# Minibinder interface review: a BsuPI domain target

The target was an intracellular proteinase inhibitor BsuPI domain-containing protein from unclassified Candidatus Peribacteria.

Target sequence: MRKFCVLFCSAAALLLSACSQEEHTLRVSQILIGSGTNEAEEIVVYKDSFLPSDKTFYAHVFTEGFFEPEEVTGAWWYVPQDRKIFETSVEVNPQYPVAKFVLTNTTERWAVGEYLFTVSRGKKQLGEKRITVLERGE

Starting binder: MREERLRREYEAIARELALEQIRSGRDYTIRVRFERIEFPDGDAAYAVSVTIRDREGRDLYALTVLFPPQ

The two are predicted to dock like this:
Amino acid sequence: MRKFCVLFCSAAALLLSACSQEEHTLRVSQILIGSGTNEAEEIVVYKDSFLPSDKTFYAHVFTEGFFEPEEVTGAWWYVPQDRKIFETSVEVNPQYPVAKFVLTNTTERWAVGEYLFTVSRGKKQLGEKRITVLERGE
Amino acid sequence: MREERLRREYEAIARELALEQIRSGRDYTIRVRFERIEFPDGDAAYAVSVTIRDREGRDLYALTVLFPPQ
């Protein structure tokens, strides 16, 4: 941390602005989960509860607070066994700040239980969304 | 040799699925990654990740497709 801040009295607020230029930190403003998108690739069927026979999870991550292209990583987890299913990365930038992740299962079914979608930048987790897969009751 | 055959087949399927969601005939950069994984229930599986980037450098999306071991 550079120590260029000299004095402050009441004018310290201006100096703090100048001295506090840490790199802007990318943050996640919203995570949308759904089962389908429209022709503009926007989620139109929002849901956080799925059947084992559902094939695809959509996760759209909205980002803000950055000025250069940055990489974000999306990861899918099966909570009952604390198991990461898979992770992948996409690049976002200020003009296109939405990271879009799609997970499709071509096998017979998803295991019943809780799933988690997480978003990170490097080692820092920026957000998460819970997803539940449940059998239809009756 | 068998895994190499599965890799080619599963990559082709995943690539086709990813491109199906794109209406334009514009040029894309496509990155494909094939990995062996475990399904949530512990069975062996494969994952193919396809990231599509347009000419302007925008990542349009990342599709991951899970395939059975055979």
């Amino acid at each position: 941390m550079r120590k260029f801040c000299v004095l402050f009295c009441s004018a310290a607020a201006l100096l703090l602005s100048a001295c506090s230029q840490e790199e802007h930190t990318l943050r996640v403003s919203q995570i949308l989960i759904g089962s389908g998108t429209n022709e503009a690739e926007e989620i139109v069927v929002y849901k956080d509860s799925f059947l084992p026979s559902d094939k695809t999870f959509y996760a759209h991550v909205f980002t803000e607070g950055f000025f250069e292209p940055e990489e974000v990583t999306g990861a899918w987890w099966y909570v009952p066994q604390d198991r990461k299913i898979f992770e992948t990365s996409v690049e976002v930038n200020p003009q296109y700040p939405v990271a879009k992740f799609v997970l499709t299962n071509t096998t017979e079914r998803w295991a019943v239980g809780e799933y988690l979608f997480t978003v990170s930048r490097g080692k820092k987790q920026l957000g998460e969304k819970r997803i539940t897969v449940l059998e239809r009751g009756e | 040799m068998r895994e190499e055959r599965l890799r080619r087949e599963y990559e082709a399927i995943a690539r086709e699925l990813a491109l199906e969601q794109i209406r334009s005939g514009r040029d894309y950069t496509i990155r494909v990654r094939f990995e062996r994984i475990e399904f949530p229930d512990g069975d062996a599986a494969y994952a193919v990740s396809v990231t599509i980037r347009d000419r302007e450098g925008r990542d349009l999306y990342a599709l991951t497709v899970l395939f059975p071991p055979q």

All structures and changes in binding were computed, and none was measured.

## The second and third strands

The first candidate, A47Q+L60R+L63I, was predicted to be severely damaging. The binder's A47, in strand 2, had rested against the target's F86. In strand 3, L60 had grazed the target's E41 and K100, and L63 had met its V102. The candidate could not be placed reliably, and no single replacement could be blamed.

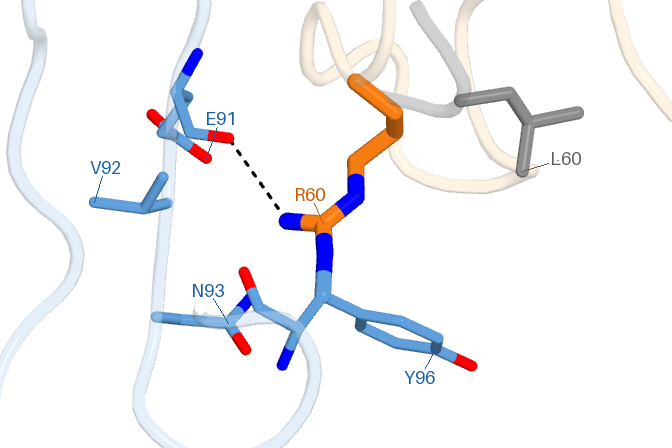
L60R near the target's E91, N93 and Y96, with the old side chain gray, the new one orange and target residues blue. Only one of the repeated predictions is pictured each time, with dashes for its possible hydrogen bonds; the description keeps to bonds found in a majority of the models.

With F67P, computed binding went down sharply. The binder's F67, late in strand 3, had touched the target's T106, and the new position of the binder was uncertain. Proline lacks a backbone NH and may have distorted the strand beside L66, which hydrogen-bonded to the target's backbone.

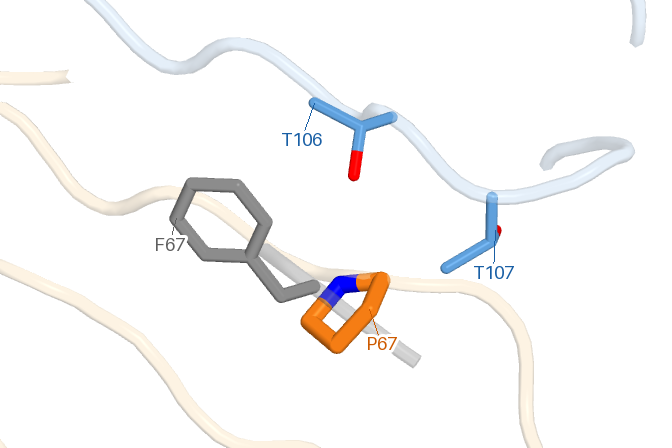
F67P overlaid on the earlier pose, beside the target's T106 and T107.

L63V was predicted to be advantageous and became the running best. Valine kept leucine's contact with the target's V102, while the binder's R23 and Y61 gained hydrogen bonds to the target's E41. Valine favors strands and may have steadied the pairing of strand 3 with the target's sheet.

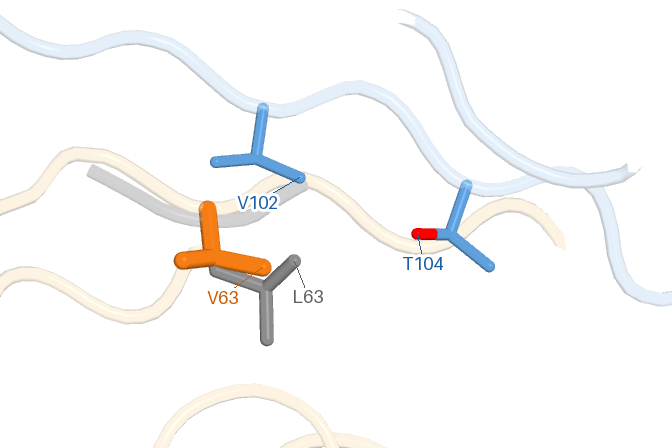
L63V beside the target's V102 and T104.

## The loops and the F86 patch

R23A was predicted to diminish binding and was dropped. The binder's loop arginine had hydrogen-bonded to the target's T37, formed a salt bridge with E39 and lain against E41. Alanine kept only the backbone hydrogen bond to E41, and the binder's Y61 lost its own bond there. This acidic patch probably suited a long, positive side chain.

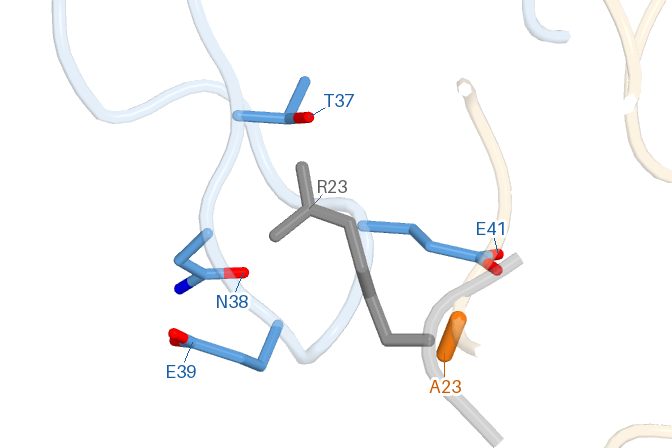
R23A near the target's T37, E39 and E41.

D59V was expected to be a far weaker binder. In the loop before strand 3, the binder's aspartate had touched the target's V90 and hydrogen-bonded to the backbone of E91. No dependable pose emerged, but valine's side chain cannot make that bond, a plausible cause of the loss.

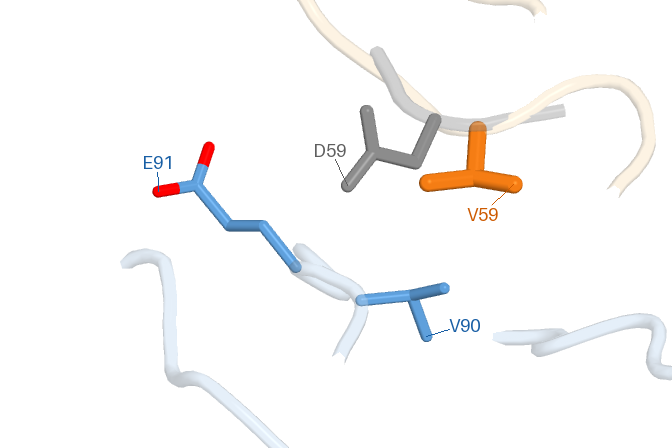
D59V overlaid on the earlier pose, near the target's V90 and E91.

A47E was predicted to be very harmful. Where the binder's alanine had fitted against the target's F86, glutamate brought bulk and charge, and the complex could not be modelled with confidence. Together with the earlier candidate containing A47Q, this suggested little room for a long polar side chain.

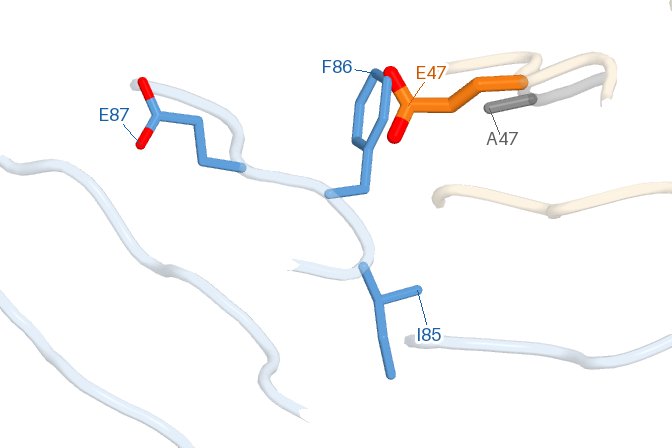
A47E overlaid on the earlier pose, by the target's I85, F86 and E87.

Computed binding went down with R23P. Proline still touched the target's E41 but gave up the backbone hydrogen bond to it, along with the links to T37 and E39. Since alanine had kept that bond and also fared worse, the missing arginine side chain was the likelier shared cause.

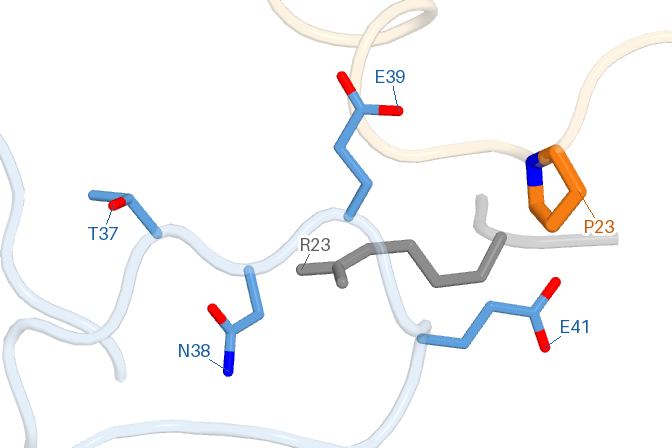
R23P near the target's T37, E39 and E41.

## Around the third strand

F67N was predicted to diminish binding greatly, and its placement was unreliable. The phenylalanine's contact with the target's T106 seemed too modest to explain this. Asparagine and proline both remove a large hydrophobic group and favor strands poorly, so the binder's own structure may have suffered.

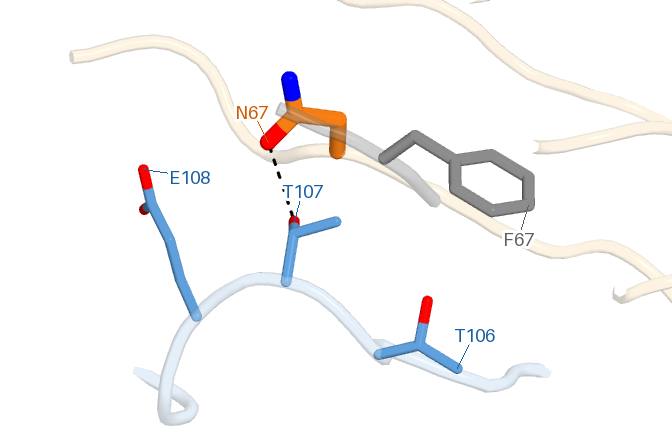
F67N beside the target's T106, T107 and E108.

I22R+D59W+V65L was expected to be a much weaker binder. The binder's loop residue 22 went from brushing the target's E41 to forming a salt bridge with it, but neighboring R23 lost its E41 contacts and its salt bridge to E39. W59 lay against the target's V90 and E91 without aspartate's backbone-directed hydrogen bond, while L65 touched T104 as valine had. The losses echoed those suspected at positions 23 and 59, though their shares could not be separated.

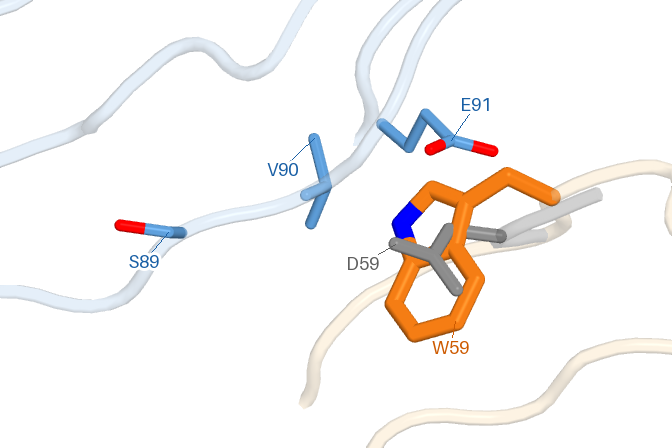
D59W beside the target's S89, V90 and E91.

## The first and second strands

S49V was predicted to be damaging. Valine kept this strand 2 position against the target's F86 and added contact with T88. However, the binder's A62 lost touch with the target's T88 and F101, and R23 lost its salt bridge. The branched side chain may have crowded a spot that serine fitted.

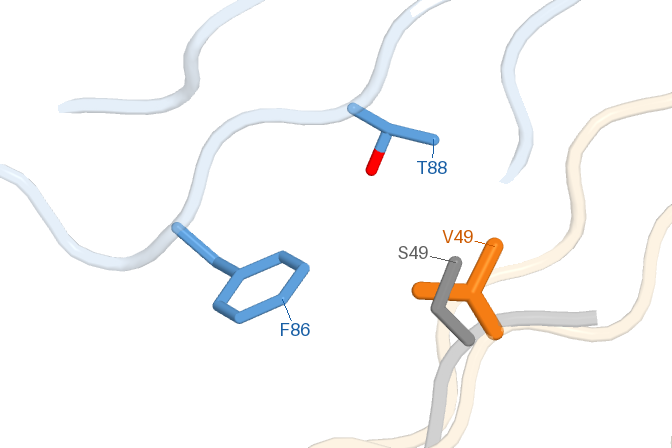
S49V beside the target's F86 and T88.

F39L was predicted to boost binding and joined L63V in the running best. Phenylalanine in strand 1 had leaned on the target's R83, whereas leucine met T107. The binder's E38 gained a salt bridge with R83, and P40 gained contact with the target's I85 and W110. The smaller side chain perhaps let this end settle, outweighing the loss of L66's contact with the target's I85 and R23's salt bridge to E39.

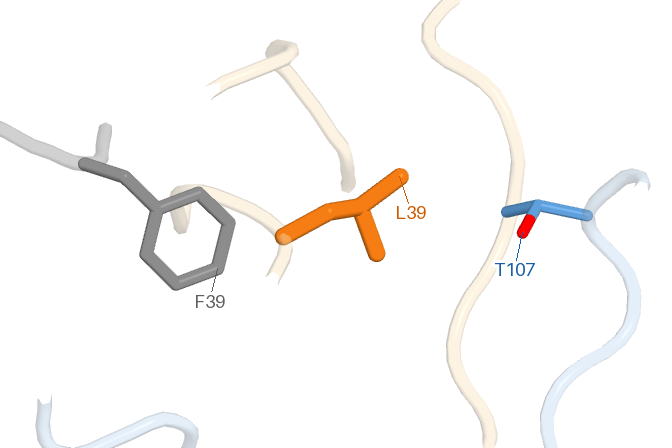
F39L by the target's T107, with the old binder overlaid on the new pose.

## The helix, its loop and the central sheet

I22V was predicted to be harmless but offered no gain, so isoleucine stayed. Both side chains only skimmed the target's E41, consistent with a peripheral position.

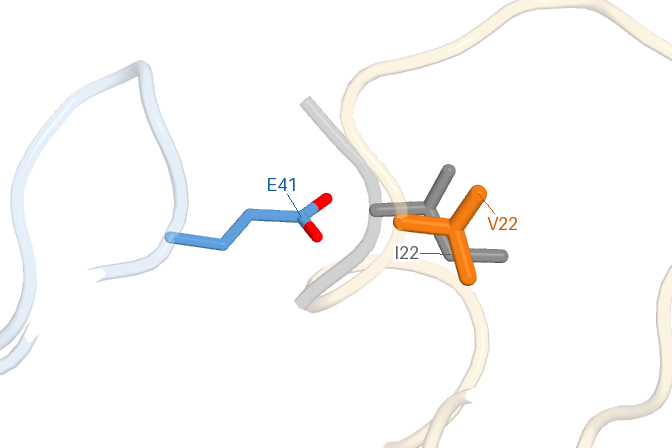
I22V near the target's E41.

Q21E+T51V+T64I was expected to be a stronger binder and became the running best. In the binder's helix, E21 turned a glancing contact with the target's Y58 into a hydrogen bond. In strand 2, T51 had just reached the target's T88, whereas V51 rested on V90. In strand 3, I64 gave up threonine's hydrogen bond to the target's T88 but kept the F86 and L103 contacts and backbone pairing, and added E87. The binder's S49 also lost a bond to T88. Greater hydrophobic coverage plausibly helped, although no replacement was tested alone.

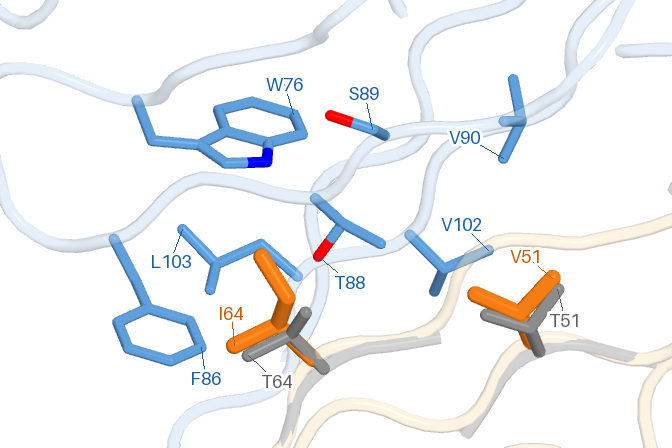
T64I and T51V among the target's F86, T88, V90 and L103.

On this new background, I22V was again predicted to be tolerated, with essentially unchanged binding. Contact with the target's E41 remained marginal, and the replacement was not kept.

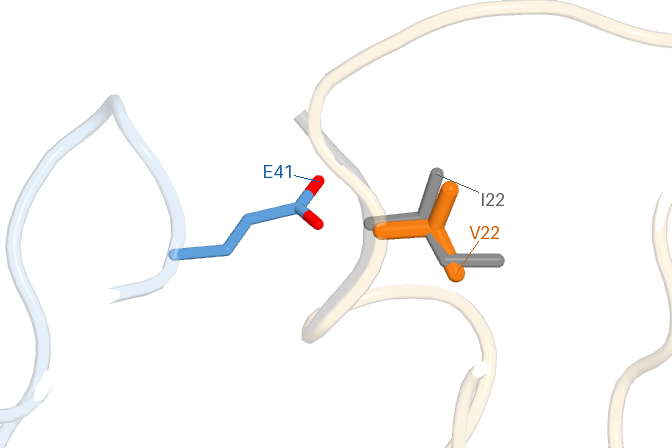
I22V beside the target's E41.

R23P+V51T+A62G was predicted to be harmful. P23 lost the target's E39 and the backbone bond to E41, and T51 no longer rested on V90. G62 preserved strand 3's backbone pairing but lacked the methyl group that had met the target's T88 and F101. R23P had already been unfavorable alone, so the other replacements' effects remained unresolved.

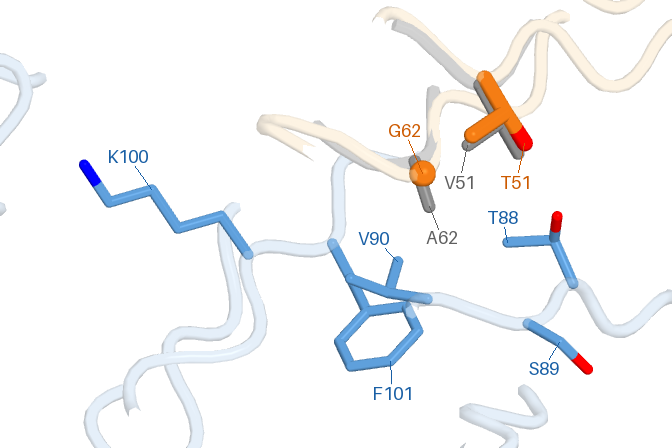
A62G and V51T near the target's T88, V90 and F101.

Computed binding went down steeply with E38D+I64R+L66N, which yielded no trustworthy pose. The binder's E38 had formed a salt bridge with the target's R83, which shorter aspartate might not reach. I64 and L66 had covered the target's I85, F86, L103 and W110, a greasy surface probably ill-suited to arginine and asparagine. Any of these replacements could have contributed.

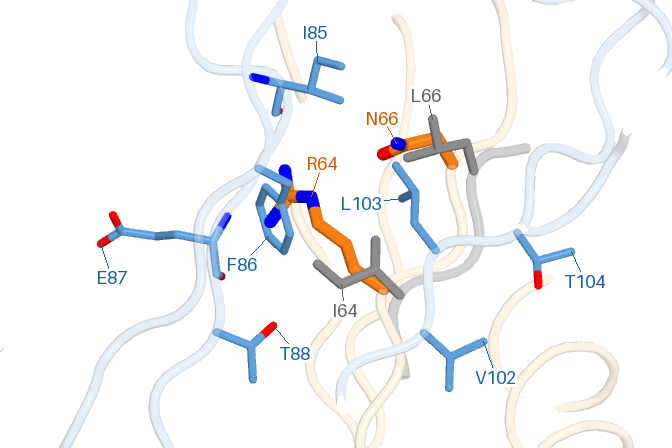
L66N and I64R overlaid on the earlier pose, near the target's I85, F86 and L103.

## The whole interface

The best design carried Q21E+F39L+T51V+L63V+T64I. It had a confidently modelled interface and was predicted to bind far better than the starting binder.

Final binder: MREERLRREYEAIARELALEEIRSGRDYTIRVRFERIELPDGDAAYAVSVVIRDREGRDLYAVIVLFPPQ

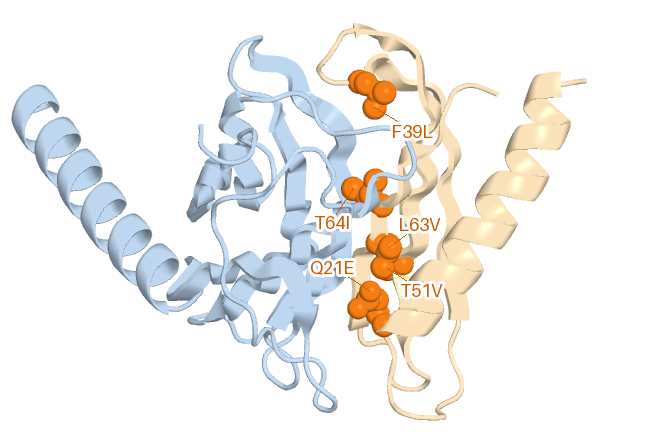
The final complex, with the target pale blue, the binder pale orange and side chains changed from the start as orange spheres.

The predictions favored extending the target's sheet, with the backbones of binder residues 62, 64 and 66 paired to the target's K100, V102, T104 and T106. They favored V63 against the target's V102, small A47 and S49 beside its F86, and L39 near its T107. Hydrophobic side chains at binder positions 51, 64 and 66 also appeared suitable, on evidence from combined replacements only.

Around that core, the favored binders kept R23 at the target's acidic E39 and E41, D59 at the E91 backbone and E38 at R83. E21 reached the target's Y58, though its own benefit was never isolated. The predictions argued against a long polar side chain at binder position 47, valine at 49, proline or asparagine at 67, and giving up R23 or D59.